Design review of a nanobody against nucleoside 2-deoxyribosyltransferase

The target was nucleoside 2-deoxyribosyltransferase from Alphaproteobacteria: MKVYCVHSRAFDFRNAYYKPLAQLAKATGHTFIFPHEQEDAVQNSQDIIRSCDLVVAEVSFPSIGMGIEIGWAHAYGKPIVAIFRQNANLSSSLHIITNDIHSYADPEEIASIVAPFLE

The starting binder was this nanobody, numbered sequentially along its chain: EVQLVESGGGLVEAGGSLRLSCVASGLTSDNYAMAWFRQVPGQEREFVSHILLKYDLTYYADSVKGRFTISRDNAKNAMYLQMNELKPDDTAVYYCAAHSLRPPRGGIRRPPYFWGQGTQVTVSS

Backbone model:
């Protein structure tokens, strides 16, 4: 599977989001796309999302860029798994986009939330 | 169907060690995550560690990294938590938990955890 990882830049996404998912990617052999892993942001994310099998979205900290990417994924009919910190305030419109909305208390839990969707 | 039984809790001095065990029955495959959670009265359950059985992939909460080690015995459907360098802040009821790694039908939520009864760990100073 090809998995696109949506997030805002308002938190330590490299350690608290990318790192646990990178371990899962290595163990499963699936391709995870981390759009800010390199210094240059991905400029063709719309096309990448169009080609993906799954979108994972960390939605604890809303941003305009994240909303645009989630909107693209929804419009293309991509499966979306939204994850959030248990104390975050979620947008009410998120339930219109996806029913797969899961909280976590610790970033190290993220892998067990995402793993079921890789089959 | 799935039943989880913890053991190995007790009283230990700060800096000491304990090993918790969790024996599972009713797990029909390795398509599960098995986990340890802990709870202090009046607080929500806190993630400690889990292992994704199919991938033999382990994760730890930051508060226990380097001190706790999760492991499993496939032949006995057992999971262990080796707890070293224990601190008074580690005092809690420790729960063994498991959930299916299969995709949920209906798409709303991951399957709920199956829970053990818990075992008390008390770390004195």
């Amino acid at each position: 599977m090809k998995v696109y990882c949506v997030h805002s830049r308002a938190f330590d996404f490299r350690n608290a989001y990318y790192k646990p998912l990178a371990q899962l990617a290595k163990a499963t052999g699936h391709t995870f796309i981390f759009p800010h892993e390199q210094e240059d942001a991905v400029q063709n994310s719309q096309d990448i999302i169009r080609s993906c099998d799954l979108v994972v979205a960390e939605v604890s900290f809303p941003s305009i860029g994240m909303g645009i990417e989630i909107g693209w994924a929804h419009a293309y009919g991509k499966p979306i798994v939204a994850i959030f910190r248990q104390n975050a305030n979620l947008s009410s419109s998120l339930h219109i986009i996806t029913n797969d909305i899961h909280s976590y208390a610790d970033p190290e839990e993220i892998a067990s939330i995402v793993a079921p969707f890789l089959e | 169907e799935v039943q989880l039984v913890e053991s190995g809790g007790g009283l230990v001095e700060a800096g000491g060690s304990l090993r918790l065990s969790c024996v599972a029955s009713g797990l029909t495959s390795d398509n599960y995550a098995m986990a340890w959670f802990r709870q202090v009265p009046g607080q929500e359950r806190e993630f400690v560690s889990h292992i994704l059985l199919k991938y033999d992939l382990t994760y730890y909460a930051d508060s226990v990294k380097g001190r706790f080690t999760i492991s499993r015995d496939n032949a006995k459907n057992a999971m262990y938590l080796q707890m070293n360098e224990l601190k008074p802040d580690d005092t809690a009821v420790y729960y063994c938990a498991a959930h299916s790694l299969r995709p949920p039908r209906g798409g709303i939520r991951r399957p709920p955890y199956f829970w053990g009864q818990g075992t008390q760990v008390t770390v004195s100073s």

All structures and binding outcomes here were computed, and none was measured.

The first variant carried H99Y in CDR3, where the binder's His99 rested against target Ser112. This mutation was predicted to strongly disfavor binding. No reliable pose emerged, so contacts could not explain the loss, and the starting design remained the running best.

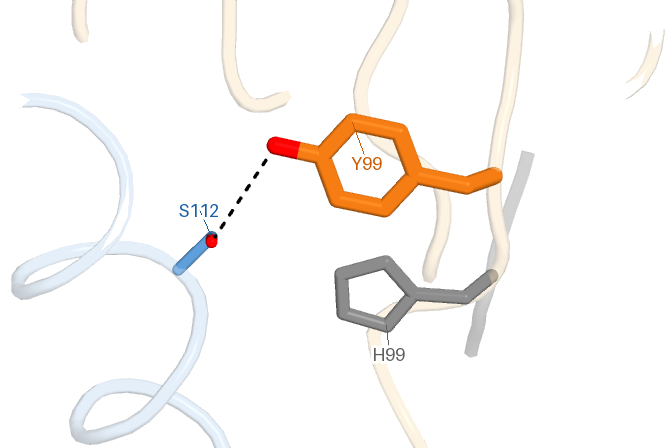
H99Y beside target Ser112, with the old side chain in gray, the new one in orange and the target in blue. Each close-up shows one of several predicted models, with close polar atoms joined by dashes; only those that persist from model to model count as bonds in the text.

Y59R replaced a CDR2 tyrosine that hydrogen-bonded to the backbone of target Pro20 and lay against Pro20, Gln23, Glu108 and Ala111. In predicted binding, the variant was severely impaired. Its placement was uncertain, but a flexible, charged arginine was probably a poor substitute for a ring bridging two helical stretches of the target.

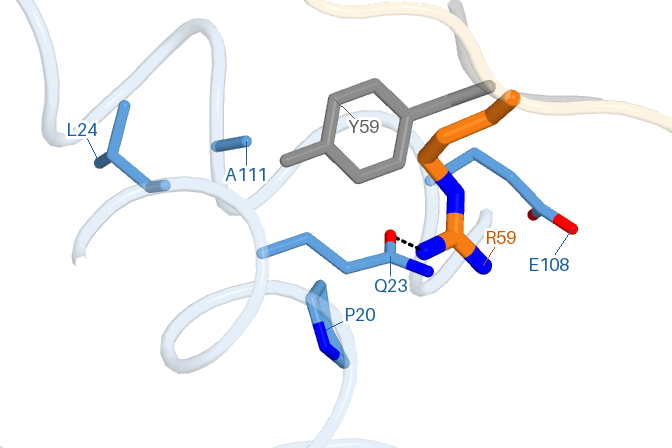
Y59R with target Pro20, Gln23, Leu24, Glu108 and Ala111.

L52P changed a CDR2 leucine that touched target Ala111 and Ser112. With this modification, predicted affinity fell sharply. The complex could not be modelled with confidence. Proline may have both removed a hydrophobic contact and distorted the CDR2 backbone.

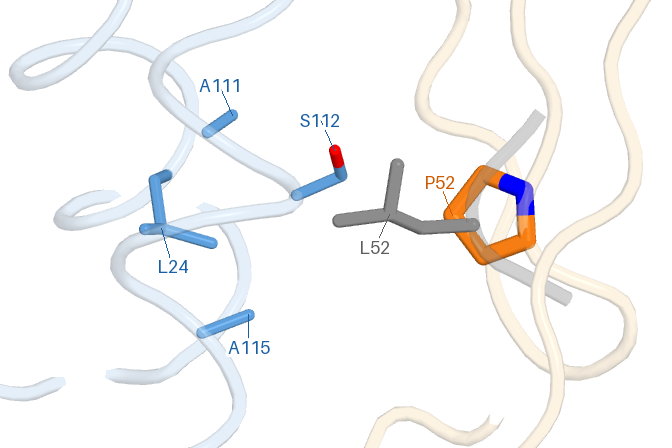
L52P laid onto the earlier pose, near target Leu24, Ala111, Ser112 and Ala115.

P111L altered a CDR3 proline that had no consistent contact with the target. The mutation was predicted to make a tighter binder, and the variant became the running best. The new leucine lay against target Glu109 and Ile113. Binder Arg109 gained a backbone-to-backbone hydrogen bond with target Ser103, and binder Tyr113 a hydrogen bond to target Glu109, while binder Phe47, His50 and Leu52 lost some packing. Leucine plausibly covered a nonpolar patch, and removing proline may have let the loop settle.

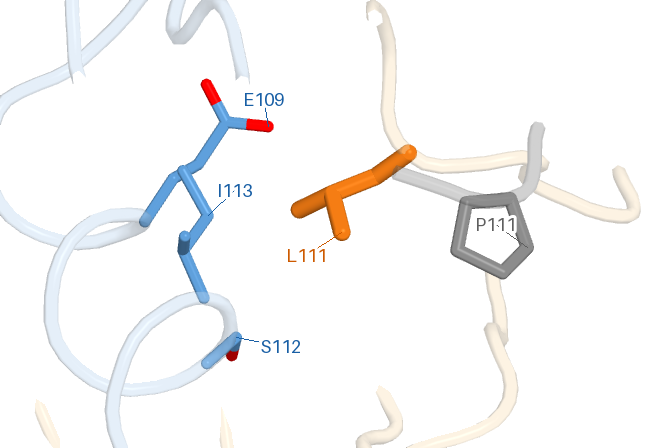
P111L with target Glu109, Ser112 and Ile113, the old binder laid onto the new pose.

Y59E returned to the binder's Tyr59, which retained its packing and now hydrogen-bonded to the backbones of target Pro20 and Leu24. The bottom line was much poorer predicted binding. Glu59 touched only target Glu108, and binder His50 lost its bond to that residue's backbone, although binder Arg105 gained a salt bridge with target Asp100. Losing the ring and placing one acid beside another were the likely costs.

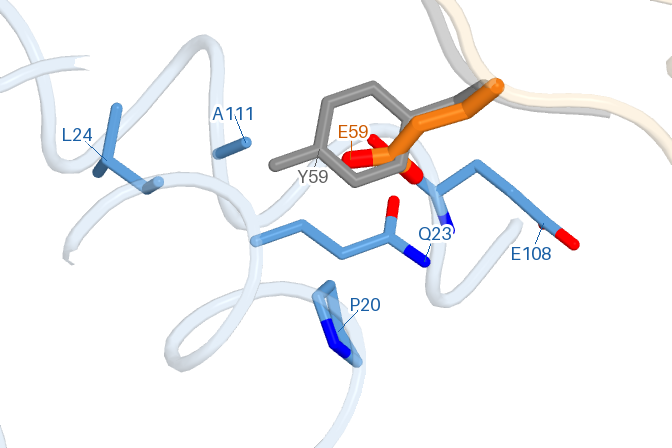
Y59E with target Pro20, Gln23, Leu24, Glu108 and Ala111.

H50R replaced the CDR2 histidine that hydrogen-bonded to the backbone of target Glu108. The mutation favored binding in the prediction and was carried forward with P111L. Arg50 lay against target Glu109 instead, and binder Tyr55 gained contact with target Ala115. A long, positive side chain probably suited the acidic patch of target Asp106, Glu108 and Glu109, though it formed no salt bridge at this stage.

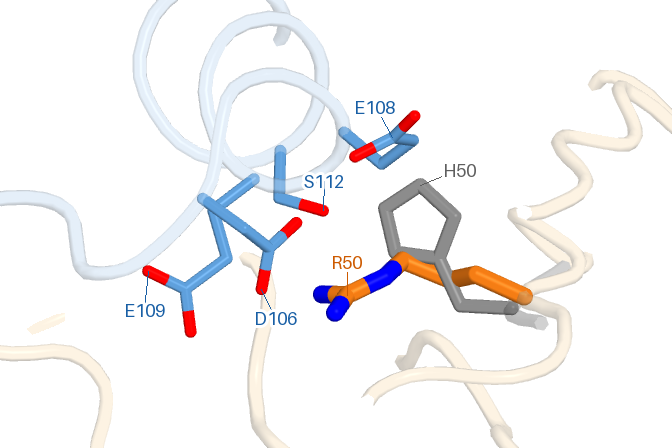
H50R with target Asp106, Glu108, Glu109 and Ser112.

R109F changed a CDR3 arginine that formed a salt bridge with target Asp100, leaned on His102 and paired its backbone with those of Ile101 and Ser103. Predicted binding was essentially unchanged, and the mutation was not kept. Phe109 lost the salt bridge but preserved the rest, suggesting that pairing with the target's strand mattered more here than charge.

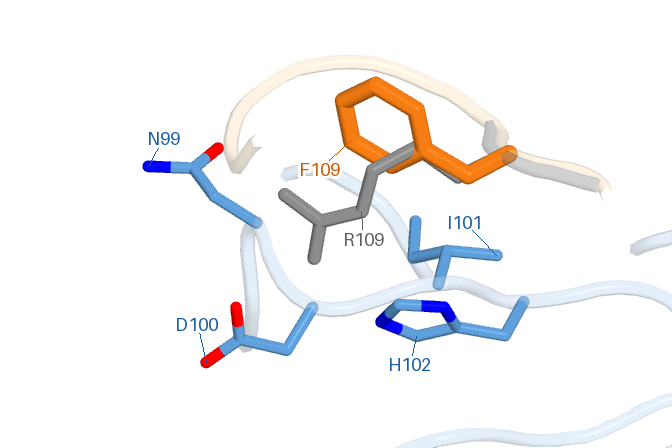
R109F with target Asn99, Asp100, Ile101 and His102.

L101F enlarged a CDR3 leucine that sat against target Ser112. With this change, computed affinity fell. Phe101 still touched Ser112 and also reached target Pro116, so the contacts alone did not explain the decline. The rigid ring may have fitted less comfortably.

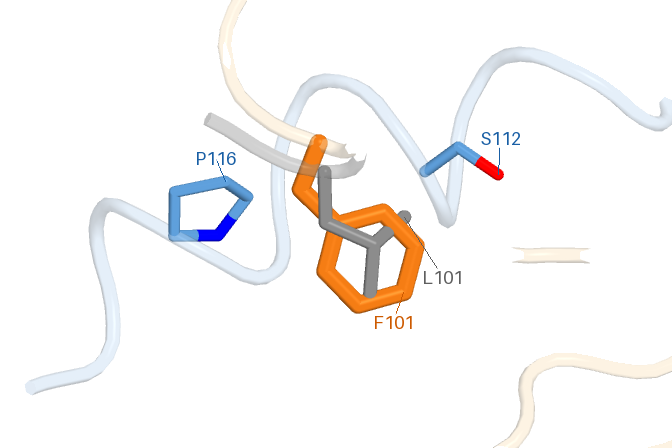
L101F with target Ser112 and Pro116.

L57F altered a CDR2 leucine nestled among target Gln23, Leu24 and Ala27. It was predicted to give a far looser binder than the running best. Phe57 kept those neighbors and added target Ala111, but binder Thr58 and Tyr59 lost their hydrogen bonds to target Gln23 and Pro20, and binder Arg50 left target Glu109. New polar contacts elsewhere did not compensate. The extra bulk probably shifted CDR2 out of position.

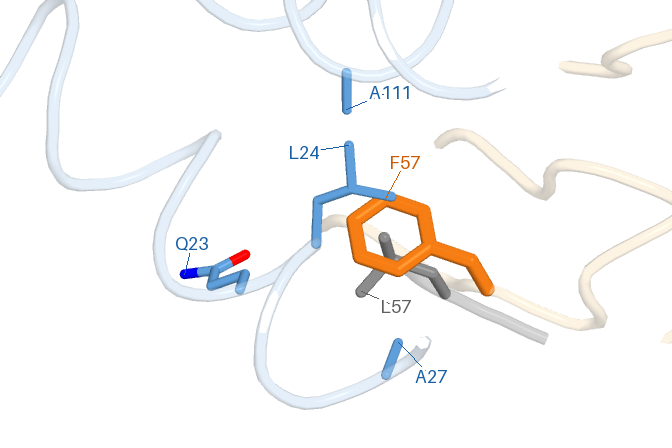
L57F with target Gln23, Leu24, Ala27 and Ala111.

G106T/R109K changed two CDR3 residues: Gly106, which grazed target Asn99, and Arg109, which ran along target Asp100 to Ser103. On balance, predicted binding was about the same, and the pair was set aside. Thr106 made no consistent contact. Lys109 kept the salt bridge and strand pairing and hydrogen-bonded to the backbone of target Asn99, while binder Ile108 lost contact with target Ile101. This again fitted a site reliant on its backbone, although neither mutation was tested alone.

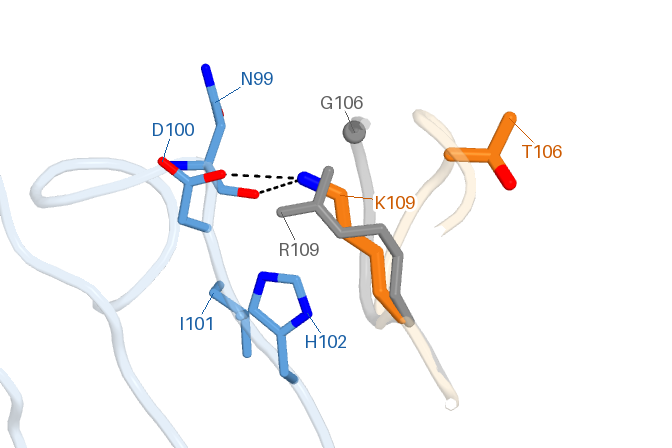
G106T/R109K with target Asn99, Asp100, Ile101 and His102.

I108V shortened a CDR3 isoleucine that touched target Phe84 and Ile101. The mutation had a roughly neutral influence on predicted binding and was not retained. Val108 only brushed target Ile101. Binder Pro104 gained contact with target His102, and binder Tyr55 lost it with target Ala115. The isoleucine's full reach appeared dispensable.

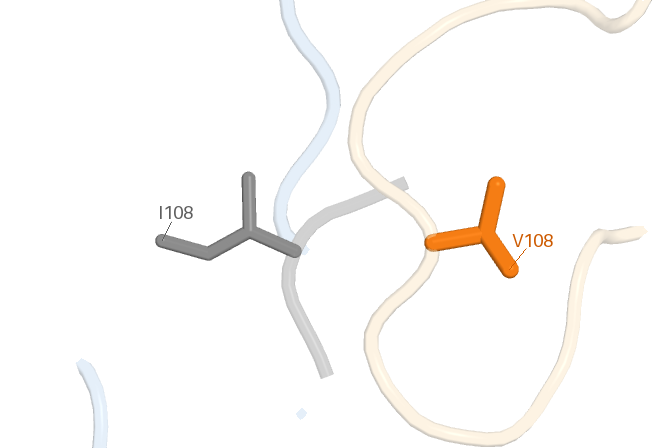
I108V, with the old binder laid onto the new pose and no target residue near enough to draw.

H99Y/P103V changed the binder's His99, by now only grazing target Ser112, and Pro103, which rested on target His102. In predicted binding the variant was improved, and it became the running best. Tyr99 pressed against Ser112 and hydrogen-bonded to it, while Val103 hardly reached His102. Binder Arg50 and Arg109 gained packing with target Glu108 and Asp100, respectively, while a contact with target Ile101 and a hydrogen bond to target Ser103 were lost. Neither mutation could be credited alone. Since H99Y had been very harmful in the starting design, its effect probably depended on P103V, the previously retained mutations, or both.

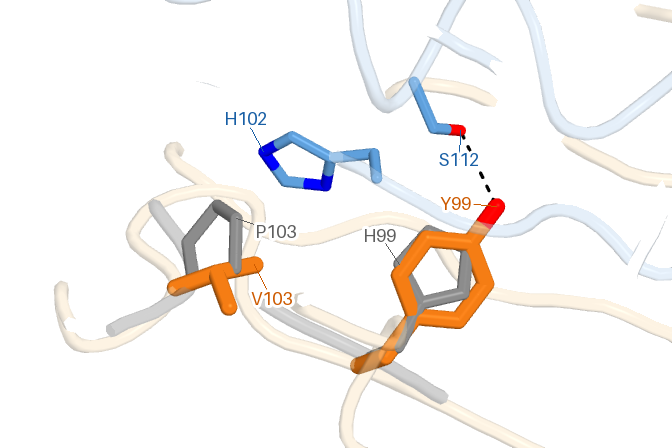
H99Y/P103V with target His102 and Ser112.

L57Q put a polar amide in place of the leucine touching target Gln23, Leu24 and Ala27. So modified, the binder dropped steeply in predicted affinity and had no dependable pose. Together with L57F, this suggested that the site needed both nonpolar character and moderate size.

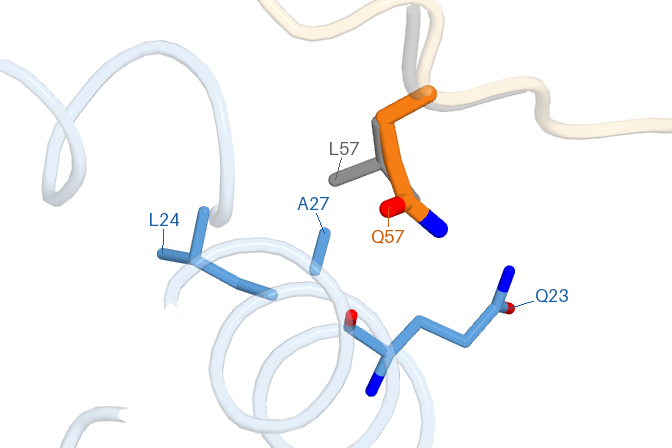
L57Q laid onto the earlier pose, near target Gln23, Leu24 and Ala27.

I108Y replaced the binder's Ile108, which at this point lay against target Phe84. It was predicted to make a looser binder than the running best. Tyr108 left Phe84 and only skimmed target Ile101 and His102, and binder Arg109 lost its packing and salt bridge with target Asp100. Because R109F had shed that bridge harmlessly, poor accommodation of the larger ring seemed the likelier cause.

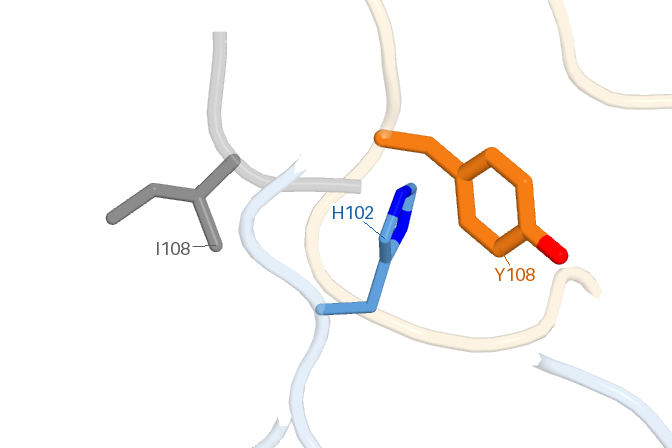
I108Y with target His102, the old binder laid onto the new pose.

V103T introduced a hydroxyl at the CDR3 valine that lightly touched target His102. The upshot was poorer predicted binding. Thr103 made fuller contact with His102, and binder Ile108 gained target His95 and Ile101, but binder Arg109 again lost its hold on target Asp100. The contacts gave no clear explanation, though the polar group may have rearranged the loop unfavorably.

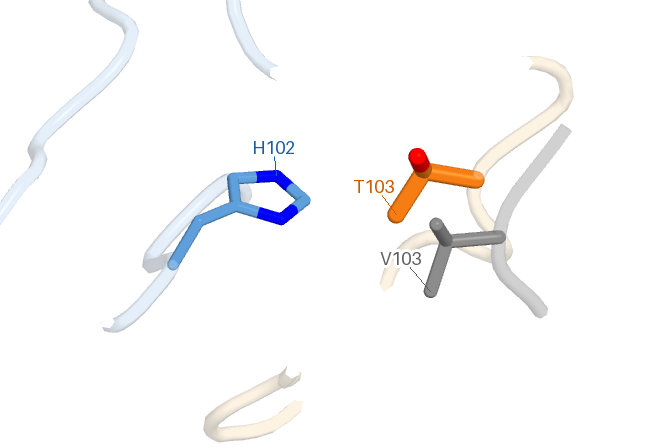
V103T with target His102.

L101D placed an acid where the binder's Leu101 met target Ser112. This mutation was predicted to disfavor binding heavily. No trustworthy pose was obtained, but partly burying a charge in place of leucine would be expected to be costly.

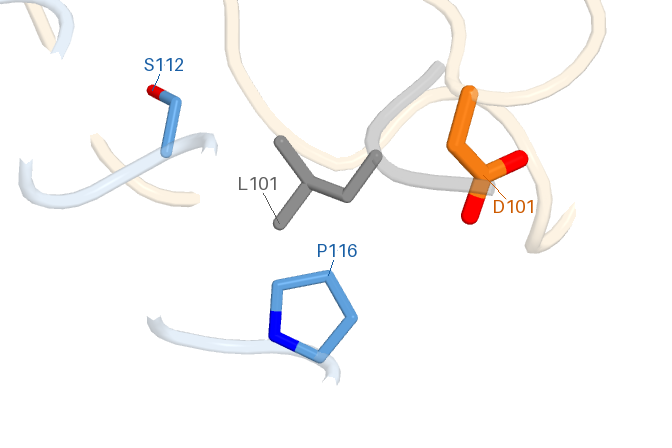
L101D laid onto the earlier pose, near target Ser112 and Pro116.

The best design overall carried H50R/H99Y/P103V/P111L. It had a confidently modelled interface and was predicted to bind far better than the start.

Its sequence was: EVQLVESGGGLVEAGGSLRLSCVASGLTSDNYAMAWFRQVPGQEREFVSRILLKYDLTYYADSVKGRFTISRDNAKNAMYLQMNELKPDDTAVYYCAAYSLRVPRGGIRRLPYFWGQGTQVTVSS

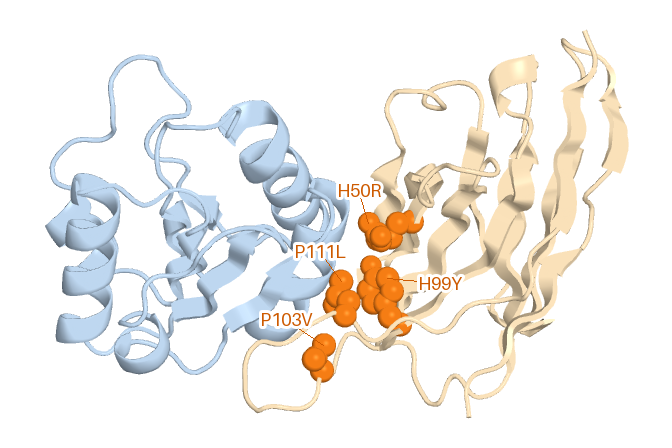
The final complex, with the target in pale blue, the binder in pale orange and the side chains that differ from the start as orange spheres.

The predictions favored a CDR2 fitted closely to the target's helices: an aromatic Tyr59 spanning target Pro20 and Ala111, a moderately sized, nonpolar Leu57 against target Leu24 and Ala27, and Leu52 on target Ala111. They also favored a positive Arg50, which in the final model formed a salt bridge with target Asp106. Binder Lys54 and Tyr55 engaged target Glu119 but were never varied.

In CDR3, the predictions favored Leu111 against target Ile113, Leu101 against target Ser112, and Tyr99 together with Val103. Binder position 109 paired with the target's strand through its backbone and tolerated other side chains, while position 108 accepted isoleucine or valine. The binder changes to avoid were charges at 59 or 101, proline at 52, polar replacements at 57 or 103, aromatic rings at 57, 101 or 108, and H99Y alone in the starting design.